Target, a bacterial PilZ domain protein: MKKDLTICFRTSDDLRTSLEKIAADERRSLSSIIETILYDFLKQKKALQSLKKERRRYPRKPVSFPTFVYKNGSEEQALQPGTIVDISLGGVRILIPYDAKIDEAAGIGTLFTLPNEKIPLKIQCAINRVIPAEENIKEVGASFIDSDFASYQKLQNYLIQ

Starting binder: DRKRRVDRLRFTRKRERQGGKKIDYIEVALYDPDGNLVESYPFYFPPGNPEERFRNFKATAKRLKALFKVVLDEFGIEAFEVEVEVED

This is the structural model for those sequences.
């Protein structure tokens, strides 16, 4: 793909100098650094718009589902007790003990049952936020990132009915 | 060997005072064949009116049994008893 167009803009000396230093440190041209930043911005904007449309389509349902929370890929290690208090096709809001150890960068797995289901669902999540709720409880907002097809289909059926 | 041995679970509905608020939770206590406490887990749920809290307790306990069956099966624990207590 050819890059035939030029974009020009005025900027401060501080911003230009900082970007030039970063470009030099990475052994890249100034134009290459700026283009990368702009593409990352567009990716974030597109992802945010898609998430907002999904939320409008599938509202959150208040629930009270006990869950186990664990580090992604480490189901055998310490399971943390939690309670899902709202759920949508895009994610969950979970109450956990304030002293529960979670790695926000690694994300969390969740294990819980739906009404009238015998087999629990296992759904992997990215952590969006961790907020104090009460003195002994904190709230985790998490987005679904991976599950088997059967688990997601069961959740979809429960929420859309 | 190194695996924990568990043959009994006790579900207890408990209430604690936290910052002037009453917080209900279910404690799941795991016991070994000798009656020693192996581990316990608190499962909190949000405040509500008394009837809502009672319905939430019954529904939560039912789902907790299903969850612990899966967890304990993964560790080779085939049989266990469940006791349910209500604590004021």

All structures and outcomes here are a model's predictions, and none has been checked by experiment.

Problem: The reference, meaning the best design so far, is initially the starting binder. Its helix residue F68 rests against the target's own F68. What does F68→H do?

Solution: Predicted binding is much weaker, and the model cannot place the binder with confidence. Histidine is more polar than phenylalanine and probably suits this oily contact poorly.

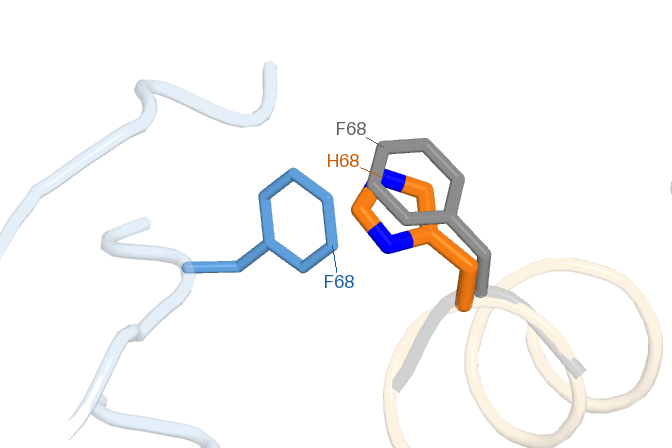
F68→H near target F68, with the old side chain gray, the new one orange and target residues blue. The close-ups each come from a single predicted structure, whose polar contacts are dashed; the text follows the consensus of the predictions, so the two can differ.

Problem: In the binder's helix, L64 touches target P66, and F68 touches target F68. How does L64→Y/F68→L rank?

Solution: It ranks far lower, with no reliable bound arrangement. Tyrosine may crowd the interface or leucine may leave a gap, and this mutant cannot separate the two.

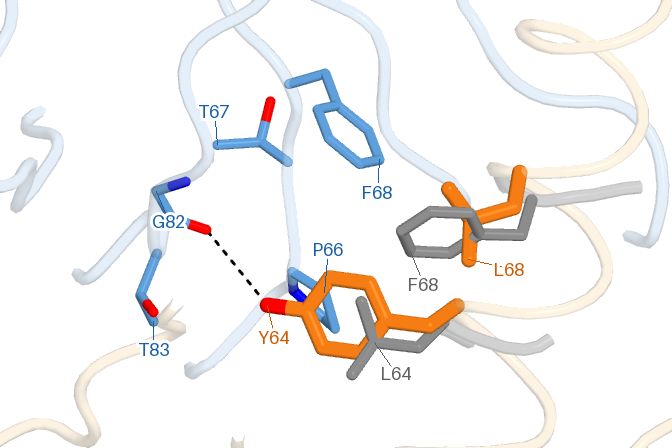
L64→Y/F68→L beside target P66, F68 and T83.

Problem: I23, on the binder's second strand, lies against target E134. What follows from I23→Y?

Solution: The rank is essentially unchanged, so the reference stays. Tyrosine keeps the contact and adds a hydrogen bond to E134, which may be worth little because water competes for the same groups.

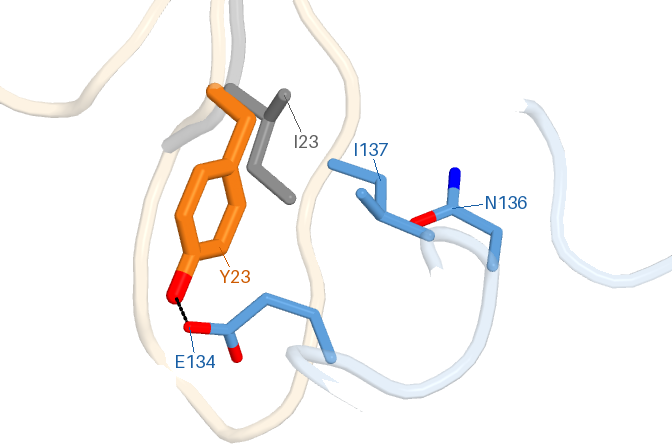
I23→Y with target E134, N136 and I137.

Problem: Binder Q18, on the first strand, touches target N136, while F43, on the third, meets target P66, F68 and P81. How does Q18→A/F43→Q fare?

Solution: The calculation strongly disfavors it and settles on no dependable complex. Replacing an aromatic ring with a polar amide among three nonpolar partners is the likelier cause, though Q18→A may contribute.

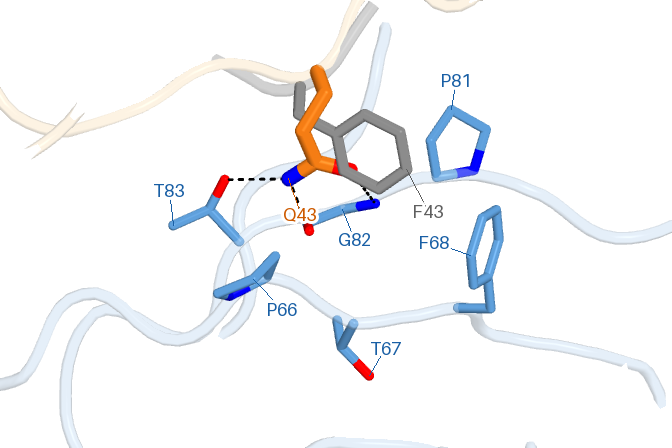
F43→Q among target P66, F68 and P81.

Problem: Binder Q18 sits against target N136. What is the effect of Q18→H alone?

Solution: Predicted binding stays about level, and the mutation is not kept. Histidine touches target E135 as well as N136, so this polar loop seems to accept either side chain.

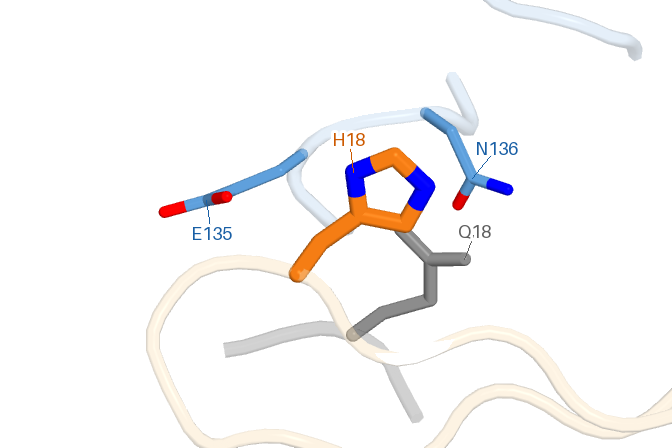
Q18→H next to target E135 and N136.

Problem: The binder's strand residue P42 contacts target P81, and its helix residue V71 contacts target F68 and L79. What happens with P42→Y/V71→D?

Solution: By the model, this mutant is far less likely to bind, and its placement is uncertain. Aspartate would bring a charge against nonpolar side chains, although replacing the proline could also disturb the strand.

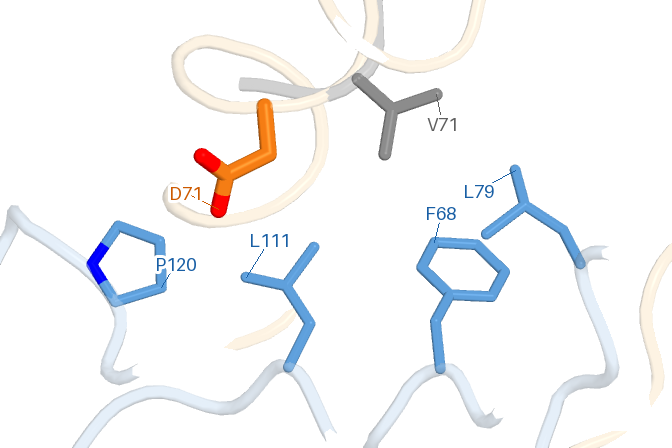
V71→D with target F68, L79 and L111.

Problem: Binder Q18 touches target N136, K21 on the second strand forms a salt bridge with target E134, and F68 meets target F68. Where does Q18→H/K21→Y/F68→Y rank?

Solution: It ranks much lower and yields no trustworthy complex. Since Q18→H is neutral alone, suspicion falls on the lost salt bridge or the hydroxyl added at an oily contact.

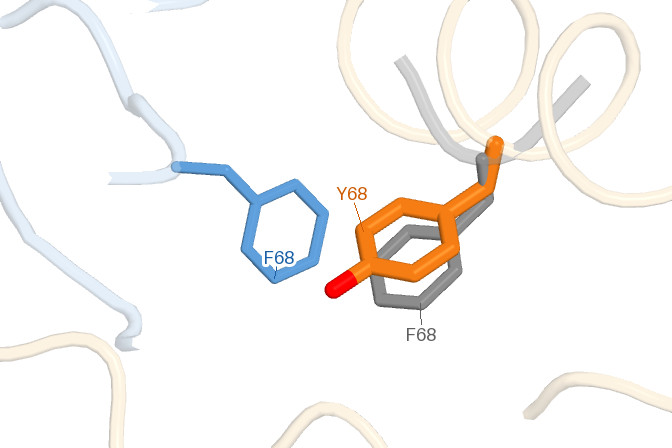
F68→Y, laid onto the reference's pose, beside target F68.

Problem: Binder F43 lies against target P66, F68 and P81, and binder F68 also touches target F68. How does F43→Y/F68→L compare?

Solution: The calculation rates it about equal, and the reference stands. Y43 touches target P81 and G82 and hydrogen-bonds to T83, while binder Y44 loses its backbone bond to T83. L68 still reaches target F68, suggesting that nonpolar character matters more here than a ring. That casts suspicion on L64→Y in the earlier pair, unless F43→Y is compensating.

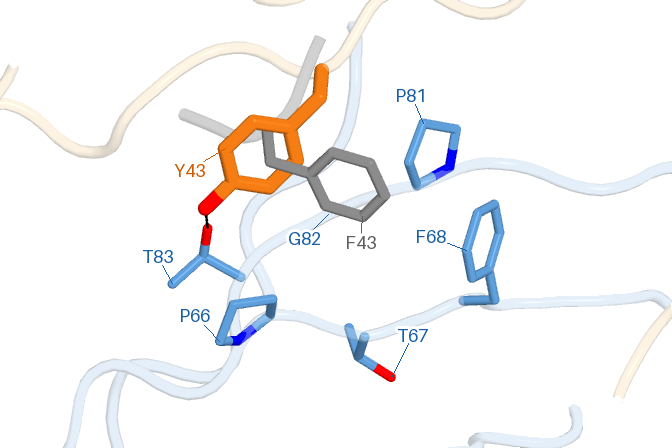
F43→Y near target P81, G82 and T83.

Problem: Along the binder's helix, L64 touches target P66, F68 touches target F68, and V71 touches target F68 and L79. What does L64→M/F68→K/V71→I do?

Solution: Predicted binding weakens sharply, leaving no credible docked position. Two mutations preserve hydrophobic character, so the charged lysine is the leading suspect, though it is not tested alone.

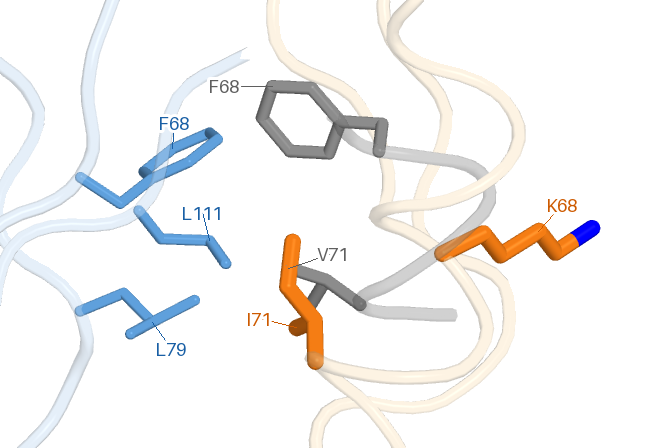
V71→I/F68→K with target F68, L79 and L111.

Problem: On the binder's third strand, Y41 touches target F68 and P81, while Y44 touches target P97 and I137 and hydrogen-bonds through its backbone to T83. Helix residue T60 meets target P66. How does Y41→M/Y44→F/T60→V fare?

Solution: It ranks about the same and is set aside. All three keep their contacts, with F44 adding target L95 and I96 and V60 adding S64. These gains may be offset as binder P42 leaves target P81 and binder L67 leaves target P120.

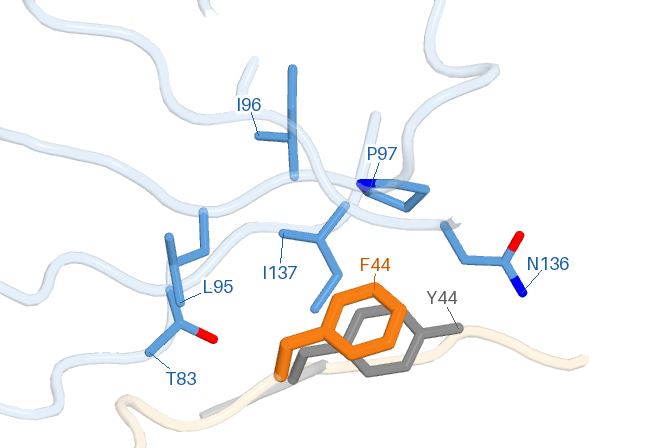
Y44→F among target T83, L95, I96, P97 and I137.

Problem: Binder Y44 contacts target T83, P97 and I137. In the helix, R63 lies against target F65, P66 and P115, and A66 only grazes target T113 and P120. What comes of Y44→F/R63→L/A66→P?

Solution: The calculation favors it, and all three mutations enter the reference. F44 keeps the old contacts, L63 trades target P115 for T113, and the new proline also settles against T113. Binder T60 gains hydrogen bonds to target S64, and Q18 gains one to target N136. The helix may sit more snugly, but no single mutation can take the credit.

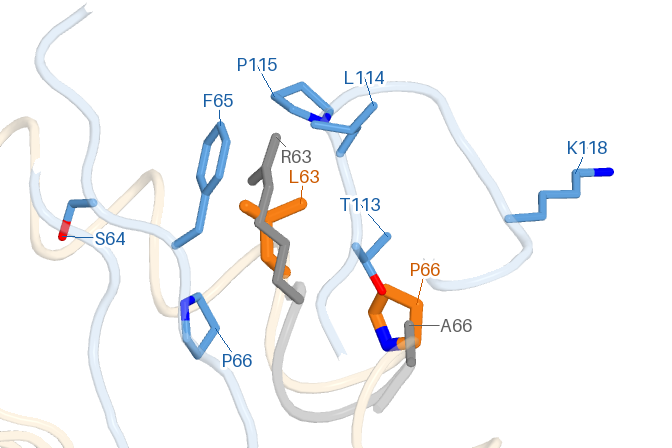
R63→L/A66→P beside target F65, P66, T113 and P115.

Problem: In the binder's helix, N56 rests on target S64, and L63 on target F65, P66 and T113. How does N56→L/L63→Q rank?

Solution: It ranks lower. Q63 forms hydrogen bonds with target T113, but L56 scarcely reaches target S64, and binder T60 loses its bonds to that serine. The cost may lie in loosening this polar contact.

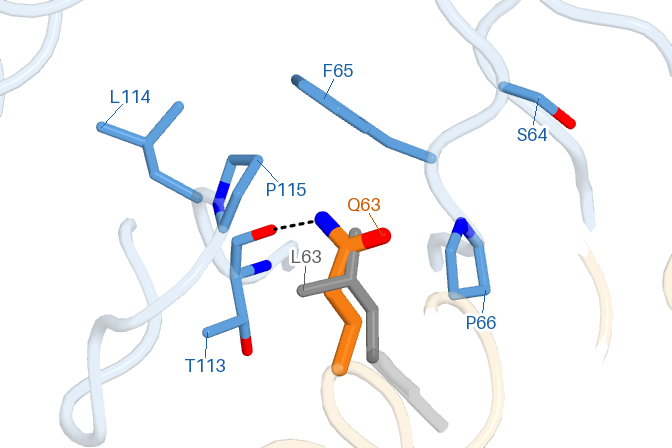
L63→Q with target F65, P66 and T113.

Problem: Binder F43 contacts target P66, F68 and P81, and helix residue L67 nestles against target P66, T67, F68 and L111. What about F43→L/L67→W?

Solution: The mutant is much less likely to bind, by the model, which finds no convincing fit. Tryptophan may be too large for the leucine's space, and position 43 may miss its ring.

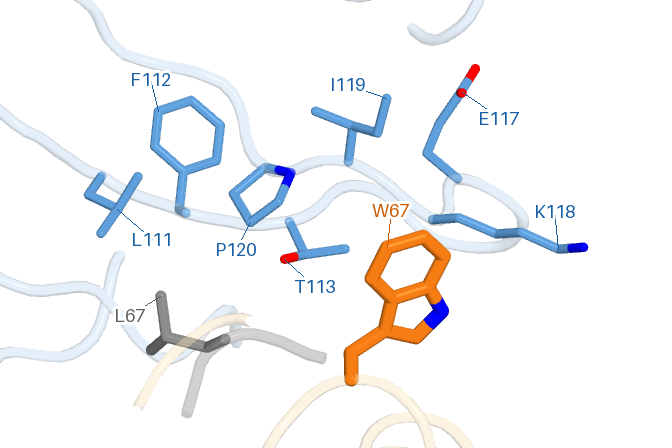
L67→W, laid onto the reference's pose, near target L111, F112 and P120.

Problem: Binder Q18 hydrogen-bonds to target N136, T60 hydrogen-bonds to target S64, and both T60 and L64 touch target P66. What does Q18→L/T60→L/L64→Y do?

Solution: Predicted binding is far weaker. L18 still touches target N136 and Y64 still touches target P66, but L60 hardly meets target S64, and neither leucine side chain can hydrogen-bond. Lost polar contacts and added bulk may both contribute.

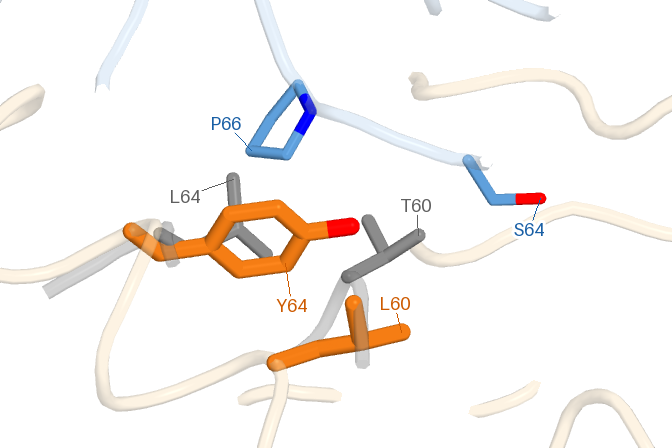
T60→L/L64→Y beside target S64 and P66.

Problem: Binder L63 touches target F65, P66 and T113. What is the effect of L63→F?

Solution: The calculation disfavors it. Phenylalanine keeps those partners and adds target P115, while distant binder Q18 loses its hydrogen bond to target N136. The contacts do not clearly explain the drop.

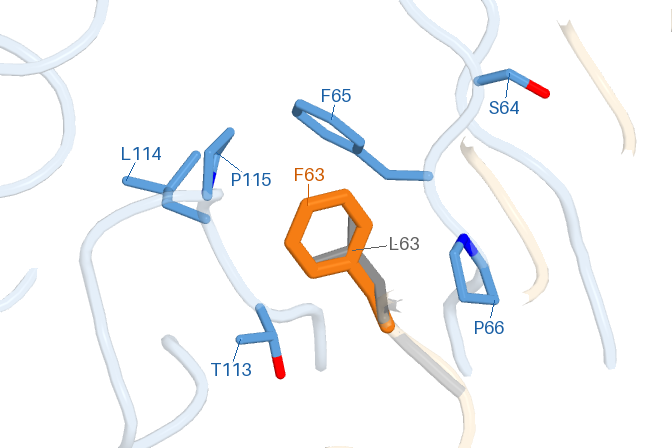
L63→F among target F65, P66, T113 and P115.

Problem: Binder L63 again starts against target F65, P66 and T113. How does L63→Q fare alone?

Solution: It ranks higher and becomes the reference. Glutamine stays against target F65 and P66 and hydrogen-bonds with T113, including its backbone, which the leucine and phenylalanine side chains cannot do. Binder P66 gains target K118 and P120, and binder L67 gains target F112. These gains apparently outweigh the loss of hydrogen bonds from binder Q18 and F44. The comparison also points to N56→L as the liability in N56→L/L63→Q.

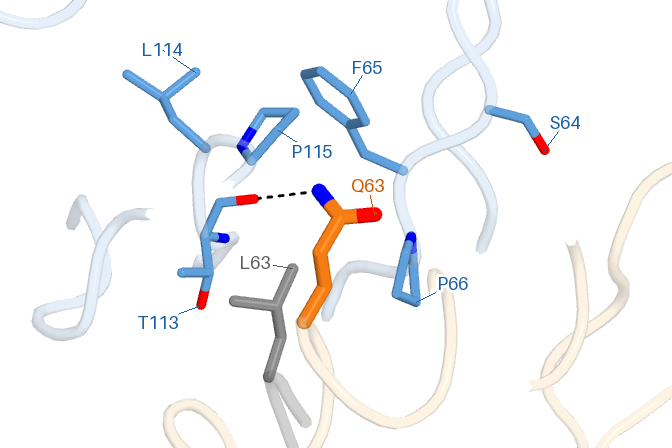
L63→Q next to target F65, P66 and T113.

Problem: Binder I23 now has no lasting target contact, while Y41 lies against target F68 and P81. What follows from I23→Q/Y41→W?

Solution: Predicted binding is stronger, and both mutations are carried forward. Q23 makes no stable contact either, and W41 keeps the tyrosine's partners. Its broader ring may cover them better, but its effect is not isolated from that of I23→Q.

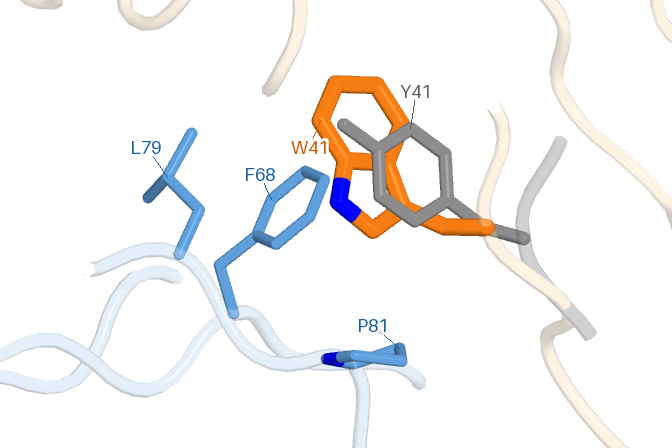
Y41→W with target F68, L79 and P81.

Problem: E16, on the binder's first strand, has no consistent target partner, and helix residue V70 touches target L111 and P120. Where does E16→K/V70→Y rank?

Solution: It ranks far lower, so the reference is retained. K16 only brushes target N136, and Y70 keeps the valine's partners. However, binder K62 loses a hydrogen bond to target N116, and binder P66 leaves target P120. Tyrosine may push the helix away from this loop, though the charge reversal could also matter.

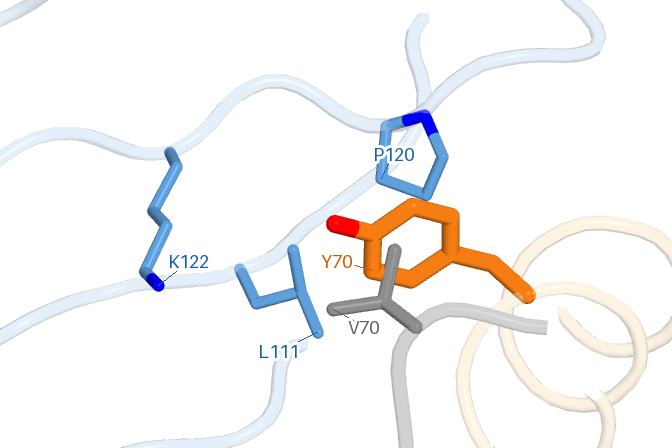
V70→Y beside target L111, P120 and K122.

The best design overall carries I23→Q/Y41→W/Y44→F/R63→Q/A66→P. It ranks far higher than the start, and its interface is predicted with confidence.

Final binder: DRKRRVDRLRFTRKRERQGGKKQDYIEVALYDPDGNLVESWPFFFPPGNPEERFRNFKATAKQLKPLFKVVLDEFGIEAFEVEVEVED

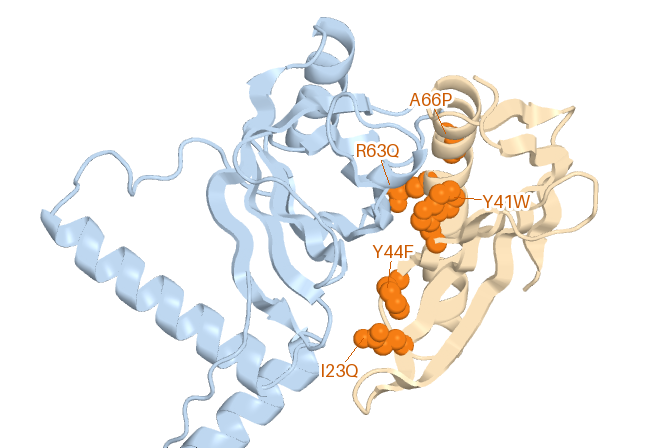
The final complex, with the target pale blue, the binder pale orange and side chains that differ from the start as orange spheres.

The predictions favor a binder that covers the target's nonpolar P66, F68, L79 and P81. On the binder's strand, this means aromatic rings at 41 and 43, with P42 between them. On its helix, it means L64, a nonpolar residue at 68 and V71, while P66, L67 and V70 cover the target surface around L111 and P120.

Around that core, the model favors selected polar partners. The clearest is binder Q63, bonding to target T113, with N56 worth keeping near target S64. The final design also pairs binder K62 with target N116 and binder E74 with target K122, though neither pairing is tested directly.

The calculation disfavors histidine at binder position 68 and phenylalanine at 63. Mutants with a charge at 68 or 71, glutamine or leucine at 43, or large aromatics at 64, 67 or 70 also rank far lower, although each carries other mutations too. Extra contacts with the target's E134–N136 loop bring no predicted gain on their own.